Mutations in a minibinder against a bacterial periplasmic heavy metal sensor

The target is a bacterial periplasmic heavy metal sensor, or possibly one domain of it. Its site is largely helical and mixes hydrophobic and charged side chains. The binder has 70 residues in three helices. All structures and outcomes here are computed, and none has been confirmed by experiment.

Target sequence: MNRWFLIIVGYLLILGATATAQDDMIKPLDPDRREQMEALRIWKMTEFLNLNPEQSGMFFPRLKEFEDFVHANQDKQRSIMKKIYELTCDENYSVTDEDVKKYTQELADLEREIIAHKQAFVVEIGDVLTAEQQLKFIVFDNRFRNRLMRSIYQPHSHHKGYKPKERKEP

Starting binder sequence: STDPVDEMTKDINAEELRRLRKFLGDLQALAKKTRDAGNDPKKAAQLQALGKTMKIVVPLLESLEARRAQ

Folding the sequences together gives this model.
């Protein structure tokens, strides 16, 4: 067995489960608050990327379309996860090797579509953004998601307690 | 316990809120400029895109302004 095959399979399973869990955490917000969270993300992204108005007007609608595609695929993954859970809890059903092959393939296909679409979006948005802004977008998405996770699970747990002006590394 | 939007916005100061208002105003000005420049499919698509962005941002600004008025 090739070690790289095990690493790739493990990576795909971790990504799928993580994406589904994050979506479930945001879903309980009422629709108005979910929309306000999206607006907050847009605003903070504008600040971090230093977008001008023309860039903002062209970028964010295309970002919305891209994110709608990703969310639709994640919804499909979540539905598959629910089916898997139900099958594993059904005392009258014996899970088969064909079930494992089928469901892992379906989850992997959806994840592959998400990864490919994200890569294409980041490259193609270069007709609106500079290369630096494109790389900042990649970094921003991870940073914003992490802050959202902390606000849900650990509000006030990461209090800033030191002076911001010093650059000395401890 | 705390709404994530409220938690992530609780430390927003007056200067940050002013920049959000400016951001929205800049989008509105661009939409007007685009509308005034004529009517072709490219400009119509741009106007629709700007409208979608502004539709999302206005309620956030209004919510933050209402919270400060309390």
């Amino acid at each position: 067995m090739n070690r790289w095959f095990l690493i790739i399979v493990g990576y795909l399973l971790i990504l799928g489960a993580t994406a589904t869990a994050q979506d479930d955490m945001i879903k309980p917000l009422d629709p108005d608050r979910r929309e306000q969270m999206e607006a907050l993300r847009i605003w903070k992204m504008t600040e971090f990327l230093n977008l001008n108005p023309e860039q903002s007007g062209m970028f964010f609608p295309r970002l919305k379309e891209f994110e709608d595609f990703v969310h639709a695929n994640q919804d499909k993954q979540r539905s598959i996860m629910k089916k898997i859970y139900e099958l594993t809890c059904d005392e009258n059903y014996s899970v088969t090797d064909e079930d494992v092959k089928k469901y892992t393939q379906e989850l992997a296909d959806l994840e592959r579509e998400i990864i490919a679409h994200k890569q294409a979006f980041v490259v193609e948005i270069g007709d609106v953004l500079t290369a630096e802004q494109q790389l900042k977008f990649i970094v921003f998405d991870n940073r914003f998601r992490n802050r959202l996770m902390r606000s849900i699970y650990q509000p006030h747990s990461h209090h800033k307690g030191y002076k911001p002006k010093e650059r000395k590394e401890p | 316990s705390t709404d994530p939007v409220d938690e992530m916005t609780k430390d927003i100061n007056a200067e940050e809120l002013r920049r959000l208002r400016k951001f929205l105003g800049d989008l509105q000005a661009l939409a007007k400029k685009t509308r005034d420049a004529g009517n072709d499919p490219k400009k119509a698509a741009q106007l629709q895109a700007l409208g979608k962005t502004m539709k999302i941002v206005v309620p956030l600004l209004e919510s933050l302004e209402a919270r400060r008025a309390q």

Every mutation is in the binder, and each variant is made from and compared with the best design so far.

The first variant combines Glu16Gln and Arg19Lys in helix 2. Glu16 lies against target Trp43 and forms a salt bridge with target Lys44, while Arg19 pairs with target Glu47. Predicted affinity is about unchanged, and the starting design is kept. Gln16 still meets Trp43, but both salt bridges are gone, suggesting that neither is essential.

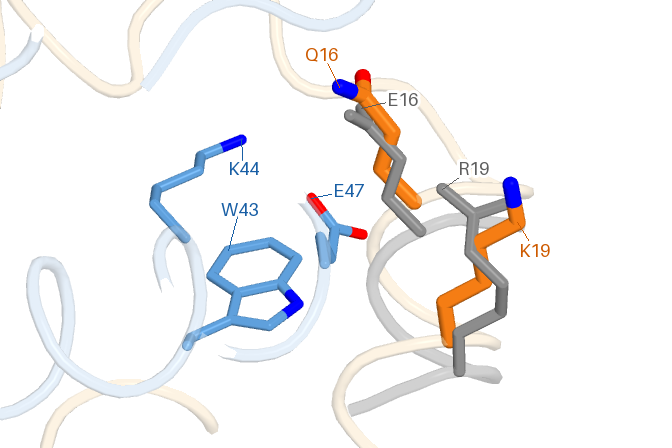
Glu16Gln and Arg19Lys near target Trp43, Lys44 and Glu47, with old side chains gray, new ones orange and target residues blue. In every panel, a dashed line is a polar contact in that particular model; the description keeps to bonds found in a majority of the models.

Thr9Ile and Arg19Asn alter the helix 1 contact with target Leu40 and the ion pair with target Glu47. Together they are expected to hurt. Ile9 still rests on Leu40, and Asn19 hardly reaches Glu47. Since losing that salt bridge is tolerated above, the cause may be the bulkier isoleucine or the shortness of asparagine.

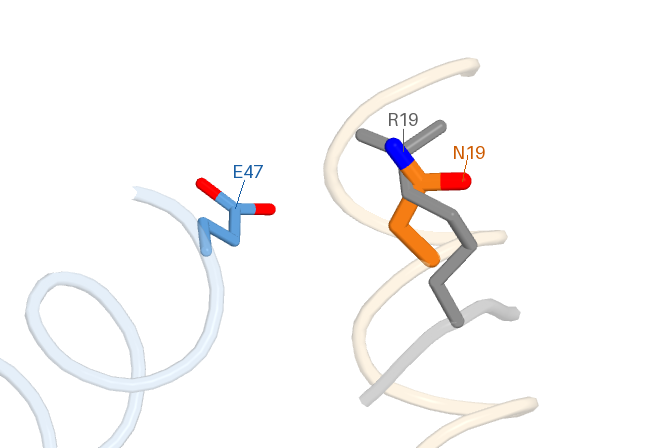
Arg19Asn beside target Glu47.

The next variant carries Thr9Leu, Lys10Asn and Asp26Val. Thr9 touches target Leu40, Lys10 grazes target His156, and Asp26 lies on target Pro53. Predicted affinity decreases sharply. Leu9 and Val26 keep their partners and Asn10 has none, but binder Met8 loses target Met37. A larger residue at position 9 may disturb its neighbor, although the three effects cannot be separated.

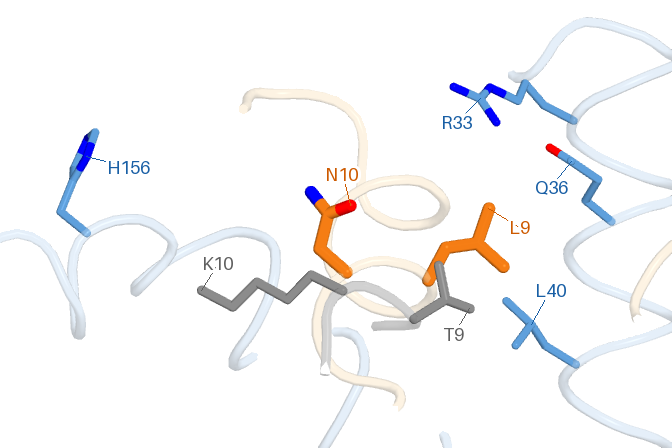
Thr9Leu and Lys10Asn with target Arg33, Gln36, Leu40 and His156.

Glu7Trp and Met8Gln fall side by side in helix 1. Glu7 touches target Ser151 and Pro155, and Met8 sits among target Met37, Leu40, Phe144, Arg147 and Leu148. The pair is predicted to impair binding severely. The binder shifts, Trp7 lands on target Leu40, Lys44 and Phe140, and Gln8 makes only glancing contacts. A polar amide is probably a poor substitute for methionine in this mostly hydrophobic pocket.

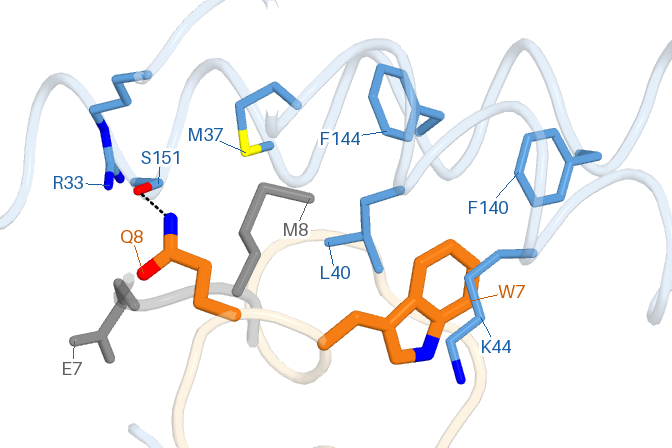
Met8Gln and Glu7Trp among target residues including Met37, Leu40, Lys44, Phe140 and Phe144.

Asp36Glu, Lys42Gln and Ile56Met come together. Only Ile56, in helix 3, has steady contacts, with target Glu38, Ala39 and Ile42. This set is expected to help and becomes the best design so far. Met56 touches just Glu38, while binder Phe23 gains target Trp43 and binder Leu60 gains target Gln36. Flexible, unbranched methionine may let the helices settle differently, though the other two mutations could contribute.

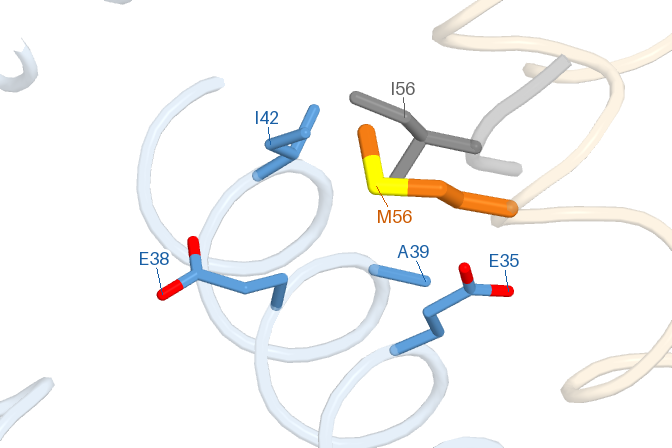
Ile56Met with target Glu35, Glu38, Ala39 and Ile42.

Asp3Tyr and Val5Gln change the N-terminal end, where Asp3 forms a salt bridge with target Arg33 and Val5 lies against target Arg33 and Met37. They are predicted to be very harmful. No reliable binding pose emerges, so the new contacts are unknown. Removing a charge pair and a hydrophobic contact at once may loosen this end of the binder.

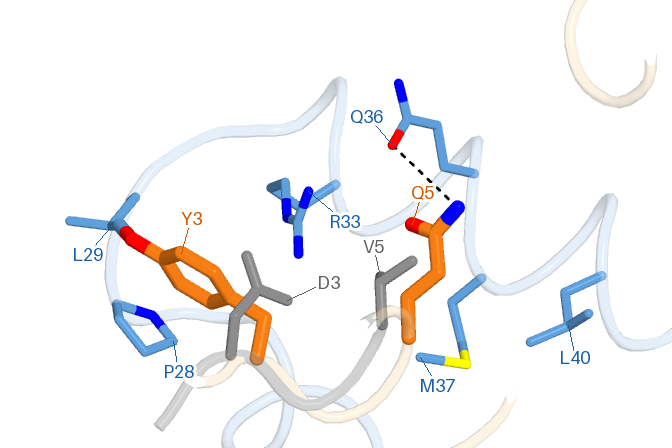
Val5Gln and Asp3Tyr near target Leu29, Arg33, Gln36 and Met37.

Val5Gln is next paired with Asp26Val, changing residues that touch target Arg33 and Met37, and target Pro53, respectively. Predicted affinity falls steeply. Gln5 hydrogen-bonds to target Arg33 and Gln36 but leaves Met37, and binder Pro4 loses target Leu29. Polar bonds may not repay the lost hydrophobic packing. Val26 stays on Pro53 but is also suspect, having appeared in another poor variant.

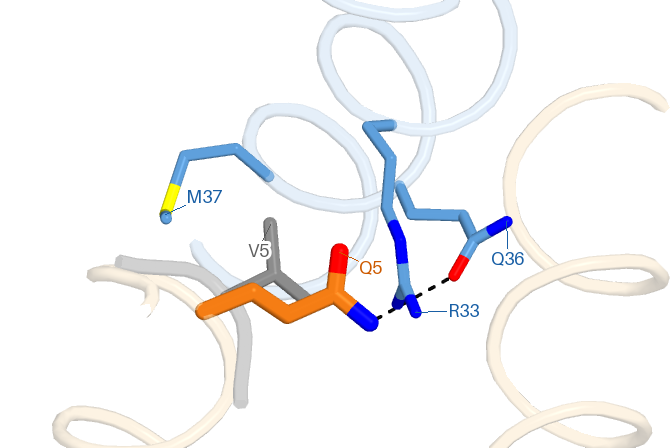
Val5Gln with target Arg33, Gln36 and Met37.

Ala49Gln and Leu64Val both lie in helix 3, where Ala49 touches target Pro61 and Leu64 has no steady partner. They are predicted to improve binding and are carried forward. Gln49 spans target Phe60, Pro61 and Lys64. Its longer reach is a plausible reason, although it is not tested apart from Val64.

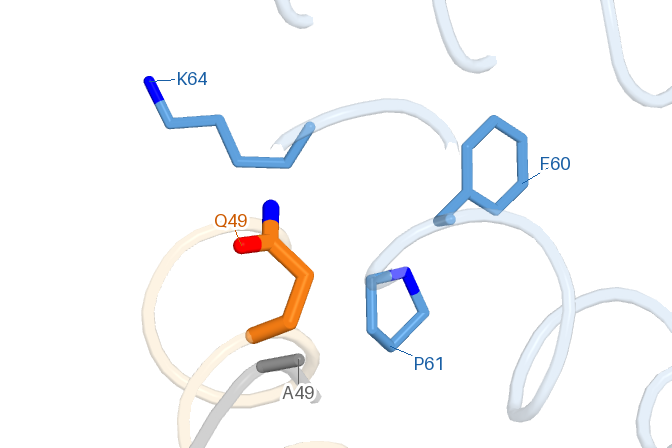
Ala49Gln with target Phe60, Pro61 and Lys64.

Another variant combines Pro4Gly, Ile12Trp and Leu30Phe. Pro4 rests on target Leu29 and Ile152, Ile12 rests on target Trp43, and Leu30 brushes target Pro53 and Gly57. The combination is expected to hurt. Trp12 reaches target Leu40 and Trp43 and Phe30 meets target Glu54, but the binder moves and Gly4 makes little contact. Losing the rigid proline ring may cost more than the aromatic rings add.

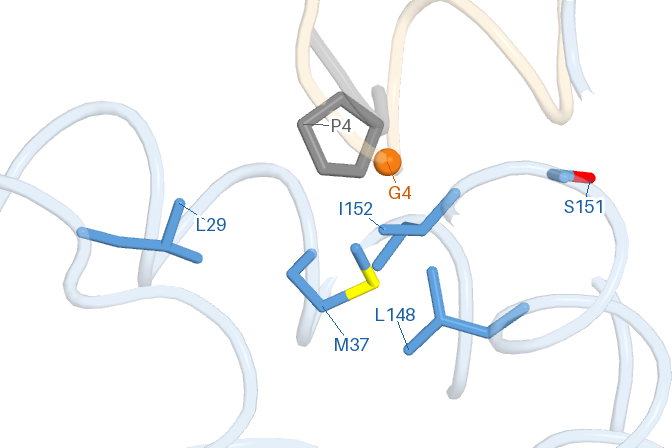
Pro4Gly near target Leu29, Met37, Leu148, Ser151 and Ile152.

Pro4Met and Met8Tyr replace the proline on target Leu29 and Ile152 and the methionine in the pocket around target Phe144. A large decrease in affinity is predicted. Tyr8 keeps target Leu40, Phe144 and Arg147 but loses Met37 and Leu148, which Met4 now contacts. The stiff ring may fit the pocket less well than methionine, and the loss of proline may add to the cost.

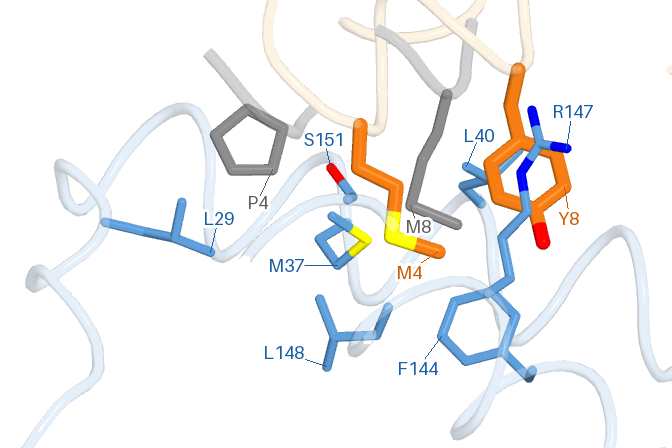
Met8Tyr and Pro4Met among target residues including Leu29, Met37, Phe144, Arg147 and Leu148.

Gln49Ala and Met56Ile restore two starting residues. Gln49 covers target Phe60, Pro61 and Lys64, and Met56 now touches target Glu35 and Glu38. The reversal is predicted to impair binding greatly. Ala49 retains only Pro61, whereas Ile56 adds target Ala39. This suggests that at least one of Gln49 and Met56 matters to the earlier gains.

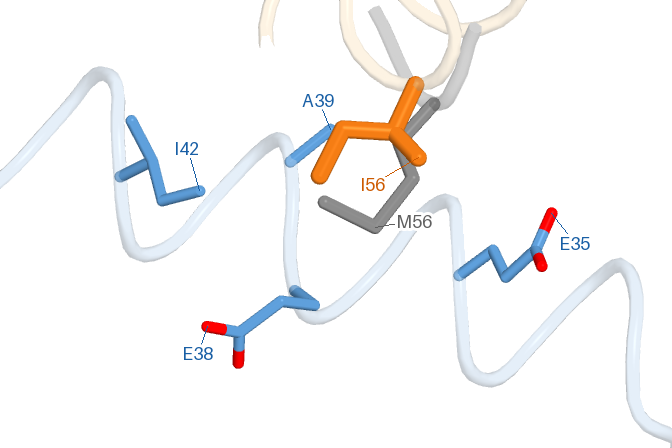
Met56Ile with target Glu35, Glu38, Ala39 and Ile42.

Val5Pro, Lys10Ile and Leu60Phe follow. Val5 contacts target Arg33, Gln36 and Met37, Lys10 skims target Pro155 and His156, and Leu60 lies on target Gln36, Ala39 and Leu40. They are expected to hurt badly. The binder cannot be placed with confidence, leaving the cause open. Proline could distort helix 1, or phenylalanine could crowd the target helix.

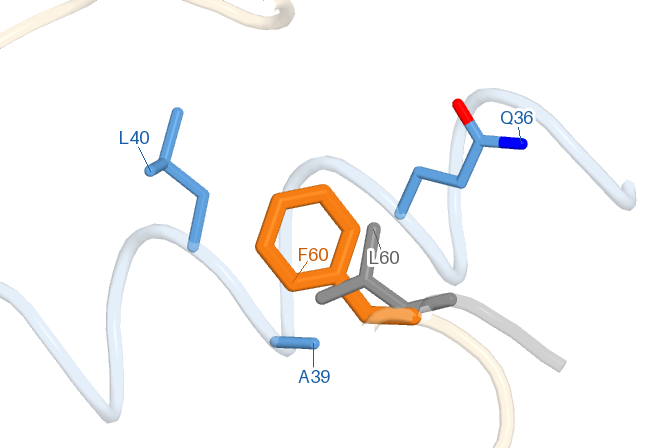
Leu60Phe with target Gln36, Ala39 and Leu40.

Arg19Tyr and Leu60Asn replace the partner of target Glu47 and the leucine on target Gln36, Ala39 and Leu40. They are predicted to be harmless but bring no clear gain, and are not kept. In a shifted pose, Tyr19 lies against target Trp43, Glu47 and Arg167 and hydrogen-bonds to target Asn50, while Asn60 only grazes target Arg33. Either the tyrosine compensates or Leu60 contributes little.

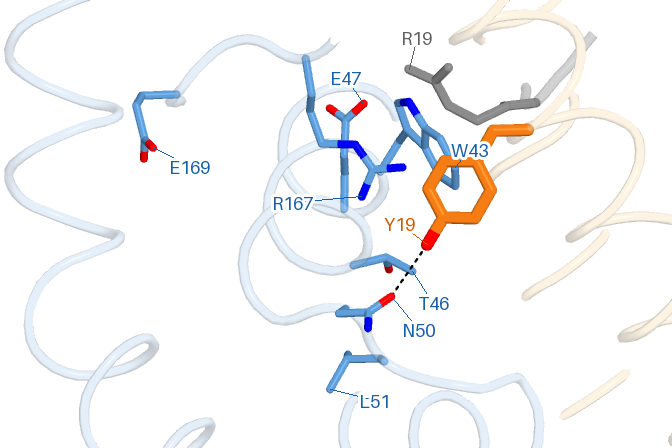
Arg19Tyr among target residues including Trp43, Glu47, Asn50 and Arg167.

Val5Gln, Lys10Gln and Gln49Thr affect the contacts with target Arg33, Gln36 and Met37, a light touch on target Pro155 and His156, and the patch at target Phe60, Pro61 and Lys64. Predicted affinity decreases greatly. Gln5 again hydrogen-bonds to Arg33 and Gln36, this time keeping Met37. Gln10 stays marginal, and the shorter Thr49 loses Lys64. Every variant with Gln5 fares poorly, which hints that valine fits better, though the mutation never appears alone.

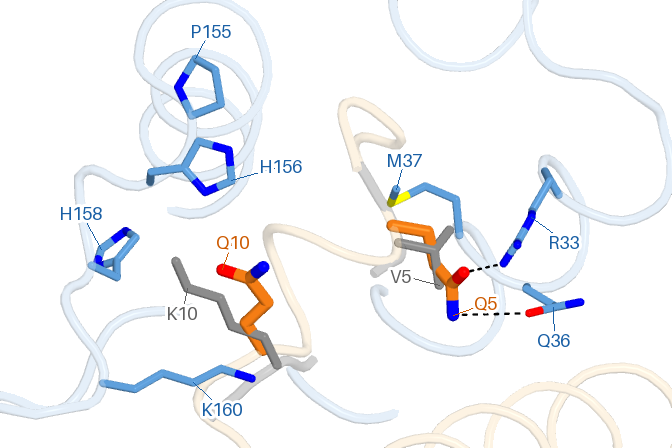
Val5Gln and Lys10Gln with target residues including Arg33, Gln36, Met37, His156 and His158.

Arg18Ala and Arg67Lys replace two arginines that have no steady target contact. The pair is predicted to be helpful and gives a new best design so far. Neither new residue engages the target, so contacts do not explain the gain. Alanine's preference for helices or the reduced positive charge could play a part.

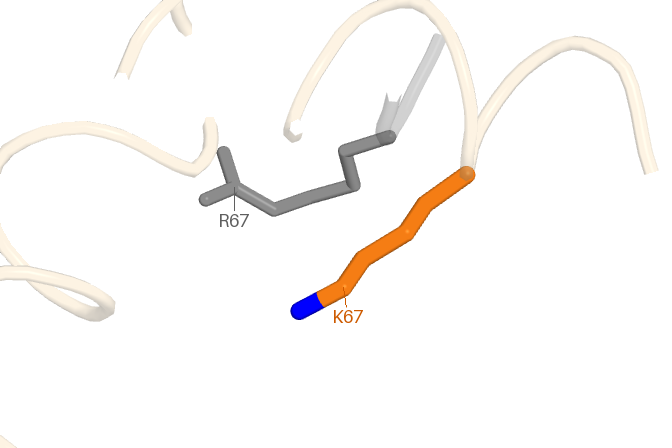
Arg67Lys, with the old binder laid onto the new pose and no target residue close enough to be drawn.

Glu7Arg and Leu60Ser are combined next. Glu7 touches target Ser151 and has a backbone hydrogen bond with target Arg147, while Leu60 now rests on target Gln36. Predicted affinity holds about level, and the mutations are not adopted. Arg7 hydrogen-bonds to the backbone of Ser151 and reaches target Pro155, and Ser60 makes only faint contacts. Both positions seem fairly permissive.

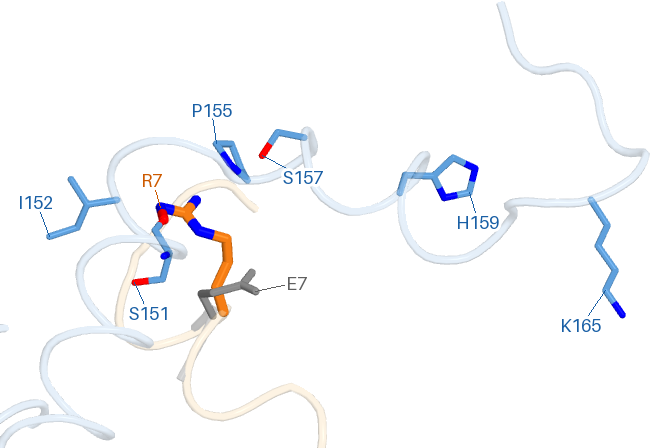
Glu7Arg near target residues including Ser151, Ile152, Pro155 and Ser157.

The best design overall carries Arg18Ala, Asp36Glu, Lys42Gln, Ala49Gln, Ile56Met, Leu64Val and Arg67Lys. It has a confidently modelled interface and is predicted to bind far better than the starting design. In its model, Met56 lies on target Glu35 and Gln36, and Gln49 is no longer among the main contacts, so their exact roles remain uncertain.

Final binder sequence: STDPVDEMTKDINAEELARLRKFLGDLQALAKKTREAGNDPQKAAQLQQLGKTMKMVVPLLESVEAKRAQ

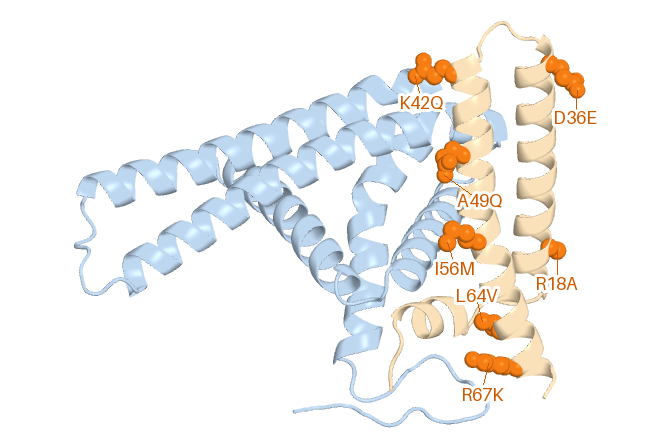
The final complex, with the target pale blue, the binder pale orange and side chains that differ from the start as orange spheres.

For this target, the predictions favor leaving the binder's N-terminal end intact. That means flexible, hydrophobic Met8 in the pocket of target Met37, Leu40, Phe144, Arg147 and Leu148, compact Pro4 and Val5 on target Leu29 and Met37, and acidic Asp3 and Asp6 beside target Arg33. Binder Leu20, Phe23, Met54 and Val57, never varied here, cover target Trp43 with hydrophobic side chains in the final model. Long, unbranched residues are favored at binder positions 49 and 56, as glutamine and methionine, while the salt bridges from positions 16 and 19 and the leucine at 60 appear replaceable. The predictions argue against glutamine or tyrosine at 8, glutamine or proline at 5, replacing Pro4, larger hydrophobic residues at 9 and valine at 26, with the caution that each was tested only alongside other mutations.